The starting design is an antibody Fv modelled against a Bastillevirus tRNA (cytosine-34 2'-O)-methyltransferase, with its heavy-chain CDR-H3 loop lying on a hydrophobic patch and acidic light-chain residues facing lysines and arginines. All structures and binding effects here are computed; none are measured.

Target: MAGRDEIKNLTWQEAKEYMRRGKIVRHDSWSGYQNLWIMTGSEIAKQFSWGFGEMVGEPYIQDTYVYQDKKNRIHFGKKPPKSLRKDNDWIVCGTWTDKR

Starting design: VH: QVQLVQSGPEVKKPGASVKVSCKASGYISPKSAISWVRQAPGQGLEWLGWIKPINGETNYAQKFQGRVTMTTDTSTSTASMELRSLRSDDTAVYYCARNVPEDGFFDDDGDPGRLDPWGQGTLVTVSS VL: DIQMTQSPVSLSASVGDRVTITCRASQSVDDDLNWYQQKPGRAPKLLIYYANNLQTGGPSRFSGRGSETEFSLTISSLQPEDFATYYCQQTWDPPYTFGQGTKLEIK

Structure prediction before any mutation:
């Protein structure tokens, strides 16, 4: 398969599925280091070192969009504009993982 | 704290027009839209369209295209909806509602989203 | 047009019950879905936006879930003041259609 590390022309729905599996996406129209991914509830708990058994029960933690803008600022919980969510110009550009 | 106050009830004959007004009693962001929704007696909610006060841009449901006109008057903080060529099945309560701006990536993400607050409703009765 | 189908059409439940109302879209609406509560003779009131965000001042017993085509509204412990009709609305594609409503009656 040519270009095995370039998964592109994704719909927004397909891009979300990749993000739920730990991938980082960008929109074809973006420049610089603009990136988008999803931190799942489990990943959020892991990053903050929350022990499910030590908290009151096992809390539900919502999956959250994480957007890195072209000035390298990180935004939580913000959605892409609807115009971008309606096209098929999404590209897988990396993998988000806890690297510790 | 924003309130939307609508004009009073109307009784019209088939073929006439009606204009419902909606006045804001507080600050509304220029990027907010005003949406219009109706509810026939005992029925559910039906979206008519929206207007953006900042530039007059509108989006009408296709069912009403050609019969509806939405306008705003920023000097009076008033939105209006006119429905022409009335039929008996246009009998409904007509609501205006502020479209709350979305908190998106970009400052210009003003697409219609959630409706809050709503006006009190205006009953329009169309009967011969 | 995107059709929004709510289930059940009506529901009777007792104070303290956990109640779940569902909303199905005829095509994906991402998470662009709102829930409104309407009491008899009153205008609708925003309850949940973007599928799962409780509107400011809303009771914490209300929660929303879902994405794409399948959504639900849950009341964890039904109170007498929750007697109302509930509507979902998609805001993905115009016309921004509502579900047909679910009437919740308290026994």
């Amino acid at each position: 398969m040519a270009g095995r590390d370039e998964i592109k022309n994704l719909t927004w729905q397909e891009a979300k599925e990749y993000m739920r599996r730990g991938k980082i996406v960008r929109h074809d129209s973006w420049s610089g280091y603009q990136n988008l991914w999803i931190m799942t509830g489990s990943e959020i708990a892991k990053q903050f070192s929350w022990g499910f058994g030590e908290m009151v029960g096992e809390p539900y933690i919502q999956d959250t969009y994480v957007y890195q803008d072209k000035k390298n600022r990180i935004h939580f919980g913000k959605k892409p504009p609807k115009s971008l969510r309606k096209d098929n110009d999404w590209i897988v550009c990396g993998t988000w993982t806890d690297k510790r | 704290q924003v309130q939307l106050v609508q004009s009073g009830p109307e009784v019209k004959k088939p073929g006439a027009s009606v204009k419902v007004s909606c006045k804001a009693s507080g600050y509304i962001s220029p990027k907010s839209a005003i949406s219009w929704v109706r509810q026939a007696p005992g029925q559910g909610l039906e979206w008519l369209g929206w207007i953006k006060p900042i530039n007059g841009e509108t989006n009408y449901a296709q069912k009403f295209q050609g019969r509806v006109t939405m306008t705003t008057d920023t000097s009076t903080s008033t939105a209006s909806m006119e429905l022409r060529s009335l039929r008996s099945d246009d009998t409904a309560v007509y609501y205006c509602a502020r479209n709350v701006p979305e908190d998106g990536f970009f400052d210009d993400d003003g697409d219609p989203g959630r409706l809050d607050p709503w006006g009190q409703g205006t009953l329009v009765t169309v009967s011969s | 047009d995107i059709q929004m189908t709510q289930s059940p059409v009506s529901l009777s439940a007792s104070v303290g019950d956990r109640v779940t109302i569902t909303c199905r879209a005829s095509q994906s609406v991402d998470d662009d879905l709102n829930w409104y509560q309407q009491k008899p003779g009153r205008a609708p009131k925003l309850l949940i936006y973007y599928a799962n965000n409780l509107q400011t001042g809303g009771p914490s017993r209300f929660s929303g879930r879902g994405s794409e085509t399948e959504f639900s509204l849950t009341i964890s412990s039904l109170q007498p003041e929750d007697f109302a009709t509930y509507y979902c609305q998609q805001t993905w594609d115009p016309p921004y259609t509502f579900g047909q409503g679910t009437k919740l009656e308290i026994k």

H: and L: mark the binder's heavy and light chains, each numbered sequentially; unprefixed residues are the target's. Initially, H:Phe105 rests against Trp30, Leu36, Tyr67 and the Lys78–Pro81 loop, while L:Trp92 lies along helical Lys82, Arg85 and Lys86. Each variant is built on the running best and compared with it.

Q: Are L:Asp30Glu, L:Asp31Gly and L:Asp32Glu expected to increase affinity?

A: No, a decrease is expected. These CDR-L1 aspartates form salt bridges with Lys16, Lys79 and Arg85. Longer glutamates and a missing charge may spoil that fit, but the variant cannot be placed reliably, so its contacts are unknown.

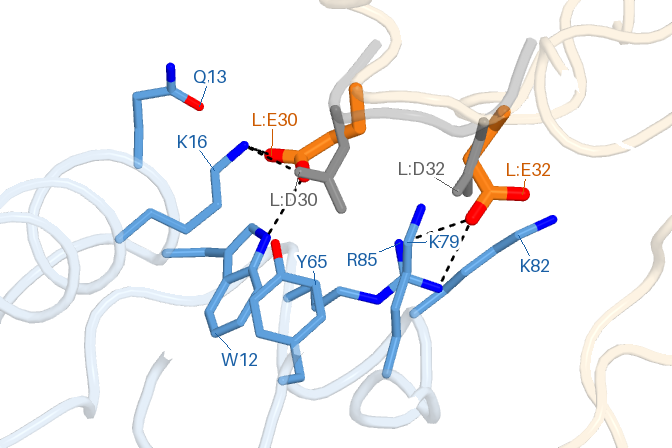
L:Asp30Glu and L:Asp32Glu near Lys16, Lys79 and Arg85, with old side chains gray, new ones orange and target residues blue. Here and below, any dashes link polar atoms that lie close in one sampled model; only those that persist from model to model count as bonds in the text.

Q: With H:Phe105Pro and L:Thr91Asp, is predicted binding better or worse?

A: Better, and this becomes the running best. Proline covers less than phenylalanine did, touching Tyr67, His75 and Lys78, while neighbouring H:Phe106 gains Trp30, Tyr67 and Lys78. H:Asp103 loses its Lys78 salt bridge. In CDR-L3, L:Asp91 keeps the backbone hydrogen bond to Lys82 and adds a complementary charge. Either mutation could be responsible.

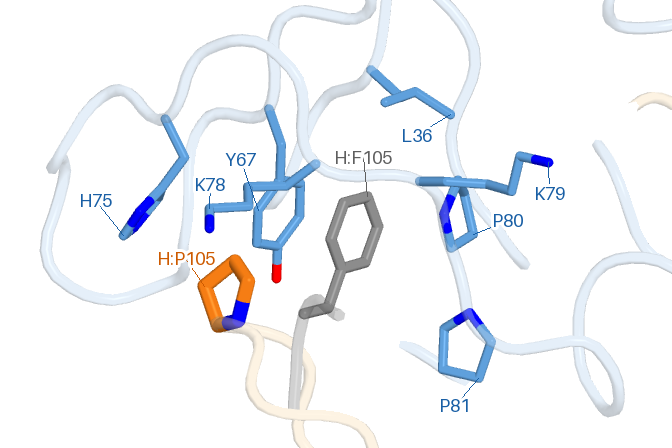
H:Phe105Pro with Tyr67, His75 and Lys78.

Q: What is the expected effect of L:Asp30Tyr, L:Asp31Ser and L:Tyr50Phe?

A: Binding should diminish greatly. The aspartates' charges, which paired with Lys16, Lys79 and Arg85, are gone, as is the hydroxyl of the CDR-L2 tyrosine against Lys79. Lost charge pairing is a plausible cause, though no dependable pose emerges.

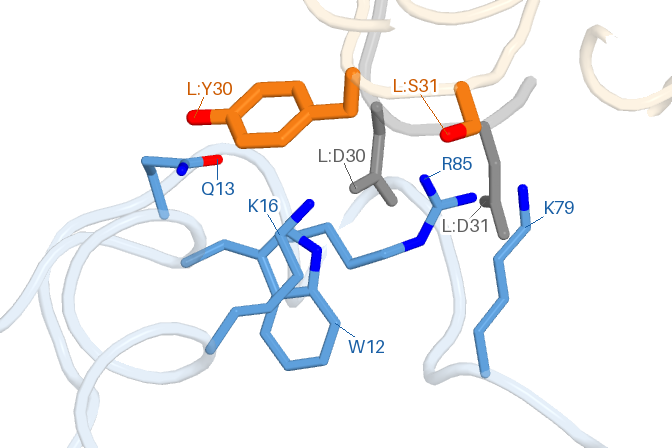
L:Asp30Tyr and L:Asp31Ser near Lys16, Lys79 and Arg85.

Q: Should H:Pro105Tyr, H:Gly110Arg, H:Asp111Tyr and H:Pro112Leu raise affinity?

A: No, a decrease is predicted. Tyrosine at H:105 keeps His75 and Lys78 but loses Tyr67. H:Arg110 finds no lasting partner, H:Tyr111 touches Lys82 and Ser83, and H:Leu112 retains a backbone bond to Lys82. Making CDR-H3 more positive beside a basic surface may contribute.

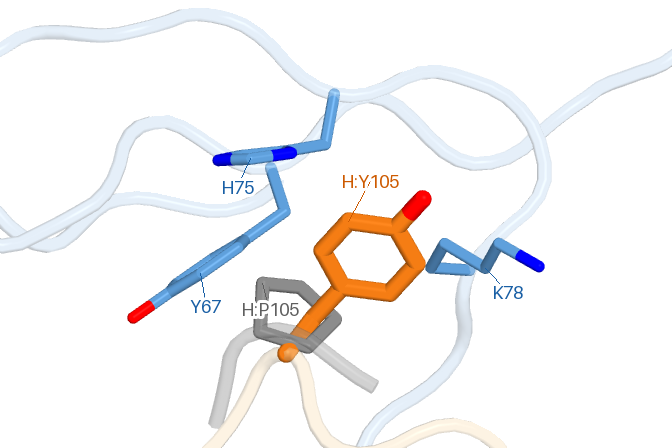
H:Pro105Tyr with Tyr67, His75 and Lys78.

Q: Is a variant with H:Phe106Arg and H:Asp107Tyr predicted to bind better or worse?

A: Worse. Arginine hydrogen-bonds to His75 but abandons Trp30 and Lys79–Pro81, and brings its positive charge near Lys78. H:Tyr107 takes over part of the vacated patch at the cost of the aspartate's Lys70 salt bridge, and H:Pro105 loses His75 and Lys78.

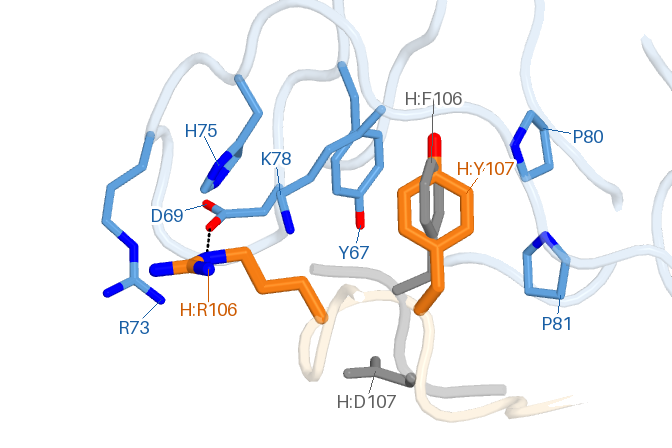
H:Phe106Arg and H:Asp107Tyr with Tyr67, His75, Lys78 and Pro81.

Q: How should H:Phe106Leu, H:Asp109Ser, H:Asp111Leu and L:Asp30Glu affect binding?

A: A large loss is expected. The ring on the hydrophobic patch disappears, along with acids near Ser83 and Lys82, and the partner of Lys16 and Arg85 lengthens. The modelled pose is too uncertain to separate these effects.

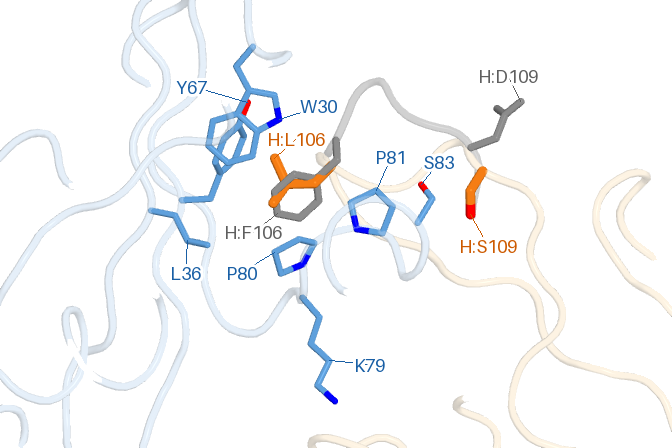
H:Phe106Leu and H:Asp109Ser near Trp30, Tyr67, Pro81 and Ser83.

Q: Are H:Phe106Tyr and H:Asp109Glu expected to increase affinity?

A: Yes, an increase is expected, and both are kept. Tyrosine preserves the ring's contacts and adds a hydrogen bond to the Lys78 backbone, presumably through its hydroxyl. H:Glu109 only grazes Pro81, and H:Asp111 and H:Pro112 lose Lys82. The new bond is the likeliest explanation, though it is not tested alone.

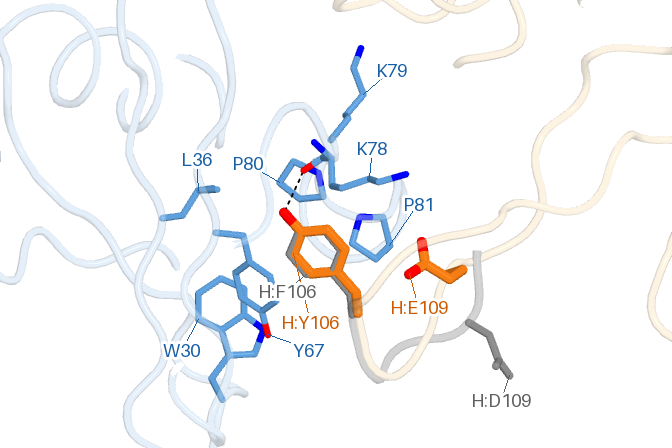
H:Phe106Tyr and H:Asp109Glu with Trp30, Tyr67, Lys78 and Pro81.

Q: Do H:Gly104Asn, H:Asp107Thr, H:Asp108Ser and H:Pro112Leu make predicted binding better or worse?

A: Better, so all carry forward. H:Asn104 reaches Pro81, where glycine had no stable contact. H:Thr107 trades the Lys70 salt bridge for Pro81 and Leu84, which suit its methyl group, while H:Ser108 stays clear. H:Leu112 restores the backbone bond to Lys82, and H:Tyr106 extends to Leu36 and Leu84. Broader packing may outweigh the lost charges.

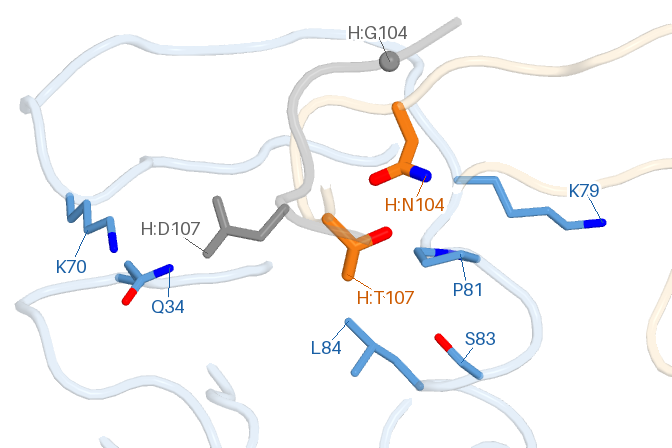
H:Asp107Thr and H:Gly104Asn with Lys70, Pro81 and Leu84.

Q: What is the expected effect of H:Tyr106Trp, L:Asp30Asn and L:Tyr50Thr?

A: Binding should diminish. Tryptophan covers the same residues but lacks the Lys78 hydrogen bond. Neutral L:Asn30 hydrogen-bonds to Arg85, giving up the salt bridges and the Trp12 bond, and the smaller L:Thr50 scarcely reaches Lys79.

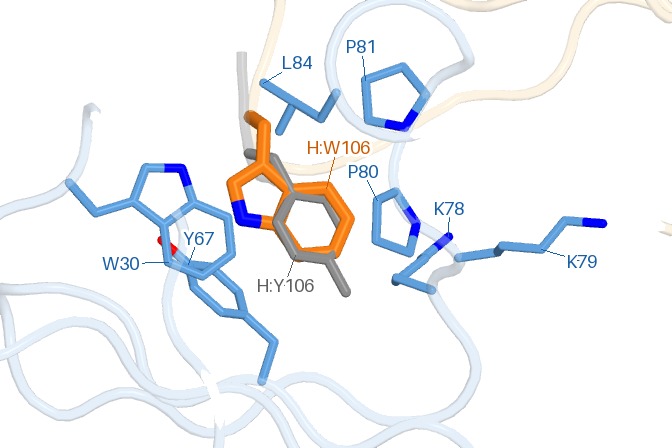
H:Tyr106Trp with Trp30, Tyr67, Lys78 and Pro81.

Q: Should H:Pro30Thr, H:Asp103Glu and L:Asn52Ser raise affinity?

A: No, little change is predicted, and the running best stands. H:30, in CDR-H1, and H:103 have no persistent target contact before or after, and CDR-L2 position L:52 merely brushes Gln62 with either side chain.

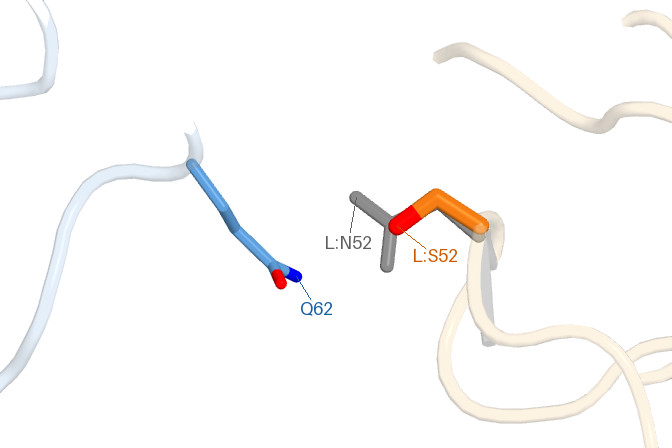
L:Asn52Ser beside Gln62.

Q: With H:Tyr106Val and L:Asp31Gln, is predicted binding better or worse?

A: Worse. The short valine retains only Trp30, Tyr67 and Pro81, without the hydrogen bond. Both L:31 and L:Asp32 lose their salt bridges to Lys79; H:Glu102 picks one up, apparently without making up the difference.

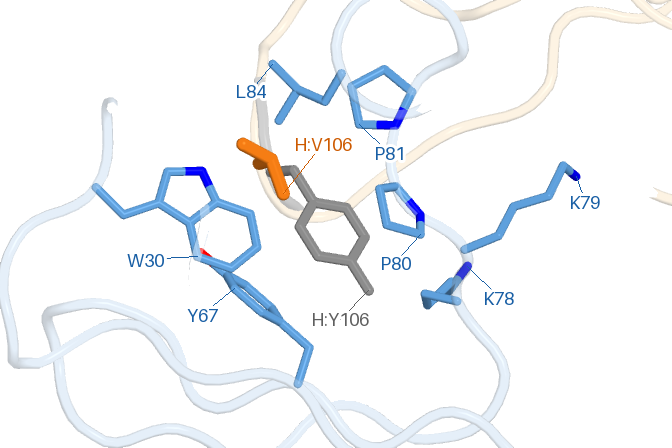
H:Tyr106Val with Trp30, Tyr67, Lys78 and Pro81.

Q: How should L:Asp30Glu and L:Asp91Gly affect binding?

A: A large loss is expected. Yet glutamate keeps the aspartate's partners and adds Gln13 and Lys79, and glycine preserves the backbone bond to Lys82. H:Tyr106 does lose Leu36 and Leu84, and H:Leu112 its Lys82 bond, but the contacts hardly explain so steep a fall. Glycine may loosen CDR-L3.

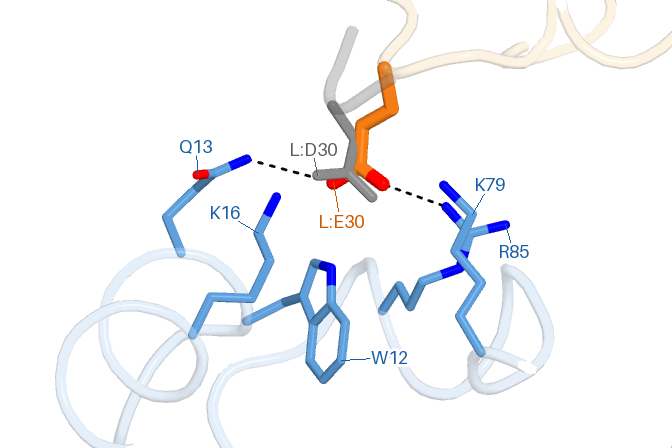
L:Asp30Glu with Trp12, Gln13, Lys16, Lys79 and Arg85.

Q: Are H:Tyr106Ser and L:Asp93Asn expected to increase affinity?

A: No, a large decrease is expected. Serine touches only Tyr67, suggesting that a hydroxyl is little use without the ring. In CDR-L3, the Lys86 salt bridge becomes a neutral hydrogen bond, and H:Asp111 also loses a bridge to Arg85.

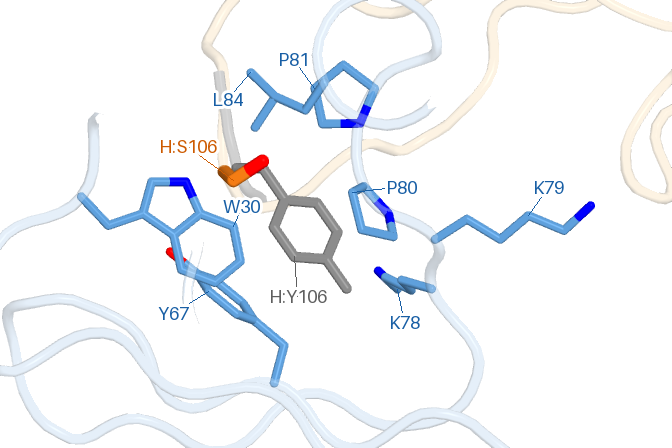
H:Tyr106Ser with Trp30, Tyr67, Lys78 and Pro81.

Q: Is a variant with H:Asn104Ile, L:Asp31Trp and L:Trp92Glu predicted to bind better or worse?

A: Far worse. It alters a Pro81 contact, puts bulk in place of an acid at Lys79, and removes the ring lying along Lys82, Arg85 and Lys86. Glutamate may be a poor substitute against those side chains' hydrocarbon stems, but with no trustworthy pose this is conjecture.

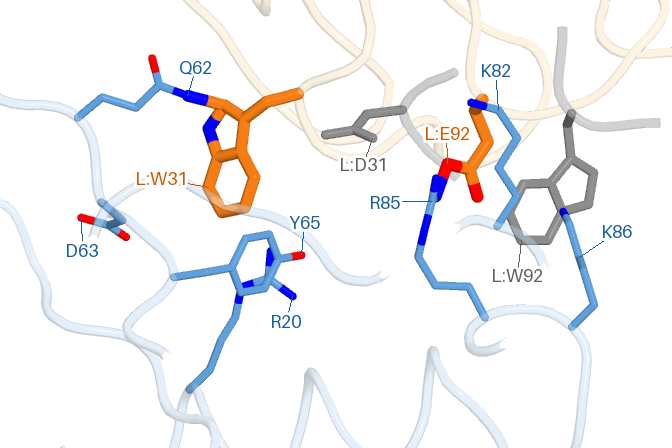
L:Trp92Glu and L:Asp31Trp near Tyr65, Lys82, Arg85 and Lys86.

Q: What is the expected effect of H:Gly110Val, H:Gly113Thr and L:Asn52Ser?

A: Binding should improve, making this the running best. L:Ser52 now hydrogen-bonds to Gln62, and H:Glu109 to Ser83. Neither heavy-chain position holds a target contact before or after. Since L:Asn52Ser appeared earlier in a neutral variant, replacing the flexible glycines may help by steadying CDR-H3.

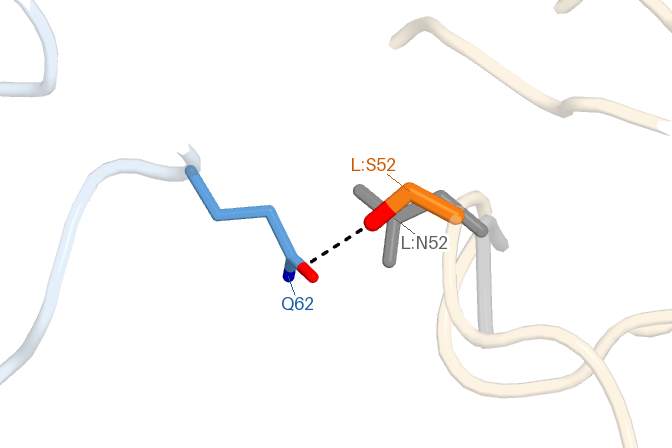
L:Asn52Ser beside Gln62.

Q: Should H:Tyr106Met, H:Leu112Pro and L:Ser52Leu raise affinity?

A: No, a large decrease is predicted. Methionine keeps much of the patch but loses Leu36, Lys79 and the Lys78 hydrogen bond. L:Leu52 cannot hydrogen-bond to Gln62 through its side chain. H:Pro112 retains the backbone bond, although neighbouring H:Asp111 loses Pro81 and Arg85.

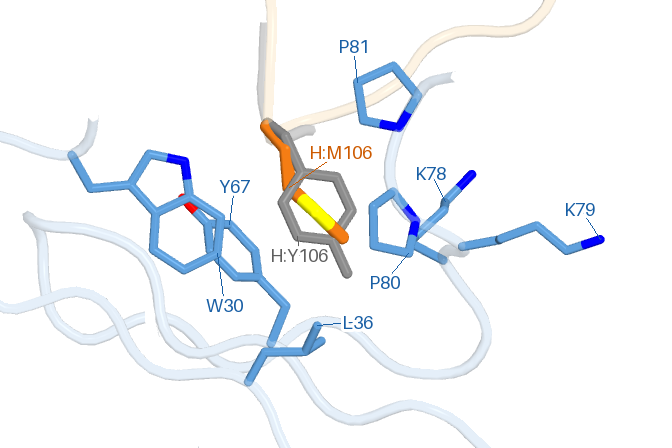
H:Tyr106Met with Trp30, Leu36, Tyr67 and Lys78.

Q: Do H:Pro105Gly, H:Asp111Ile, H:Leu112Asp and L:Asp91Gly make predicted binding better or worse?

A: Far worse. The proline against Tyr67, His75 and Lys78 goes, as does the acid paired with Arg85, and residues whose backbones bond to Lys82 are replaced. Added flexibility could contribute, but the variant's placement is unresolved.

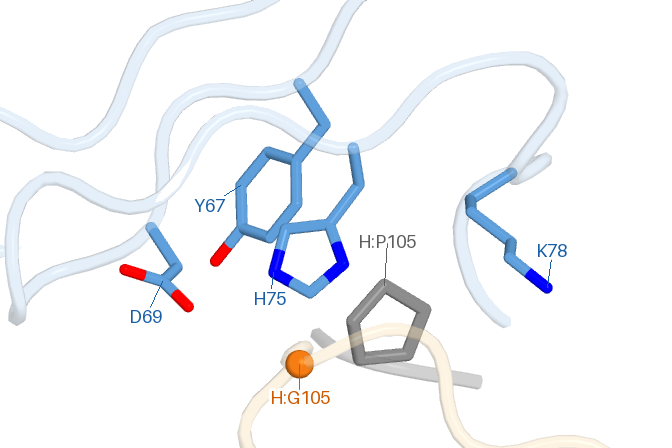
H:Pro105Gly near Tyr67, His75 and Lys78.

Q: How should H:Tyr106Ala, H:Glu109Arg, L:Asp32Asn and L:Asn53Ile affect binding?

A: A large loss is expected. Alanine reaches only Trp30 and Tyr67. H:Arg109 loses the hydrogen bond to Ser83, and L:Ile53 the one to Gln62. L:Asn32 exchanges salt bridges with Lys79 and Arg85 for a hydrogen bond to Arg85.

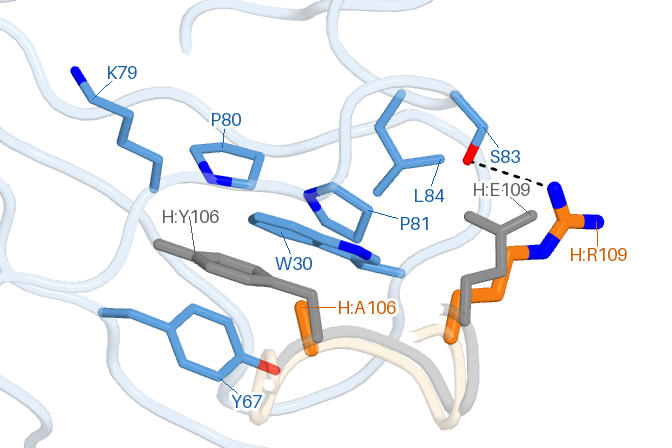
H:Tyr106Ala and H:Glu109Arg with Trp30, Tyr67, Pro81 and Ser83.

The overall best is the variant that added H:Gly110Val, H:Gly113Thr and L:Asn52Ser. It also carries H:Gly104Asn, H:Phe105Pro, H:Phe106Tyr, H:Asp107Thr, H:Asp108Ser, H:Asp109Glu, H:Pro112Leu and L:Thr91Asp. Its interface is confidently modelled, and its predicted binding is far better than the starting design's.

Final design: VH: QVQLVQSGPEVKKPGASVKVSCKASGYISPKSAISWVRQAPGQGLEWLGWIKPINGETNYAQKFQGRVTMTTDTSTSTASMELRSLRSDDTAVYYCARNVPEDNPYTSEVDLTRLDPWGQGTLVTVSS VL: DIQMTQSPVSLSASVGDRVTITCRASQSVDDDLNWYQQKPGRAPKLLIYYASNLQTGGPSRFSGRGSETEFSLTISSLQPEDFATYYCQQDWDPPYTFGQGTKLEIK

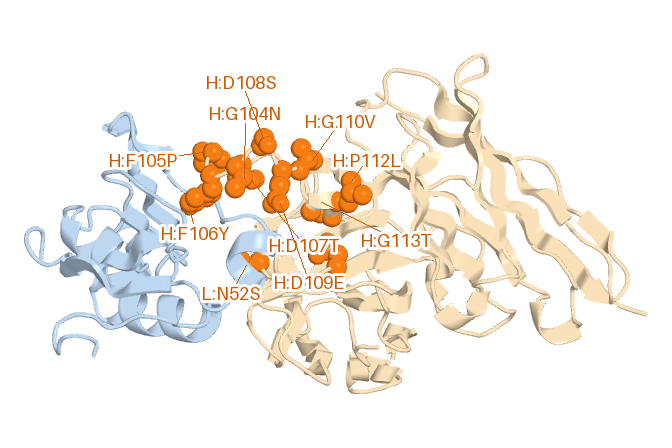
The final complex, with the target pale blue, the binder pale orange and side chains that differ from the start as orange spheres.

Since mutations were always combined, individual preferences are inferences. The predictions favor tyrosine at H:106, covering Trp30, Leu36, Tyr67 and Lys78–Pro81 while hydrogen-bonding to the Lys78 backbone, flanked by proline at H:105 and compact neutral residues at H:104 and H:107. Facing Lys16, Lys79, Arg85 and Lys86, they favor aspartates at L:30–32, L:93 and H:111, with aromatic support from L:Tyr50 and L:Trp92. The backbones of L:Asp91 and H:Leu112 hold Lys82, and small polar residues at L:52 and L:53 suit Gln62. They disfavor shrinking or charging H:106, neutralizing the CDR-L1 acids, lengthening L:Asp30, adding arginine to CDR-H3, and putting glycine at contact positions.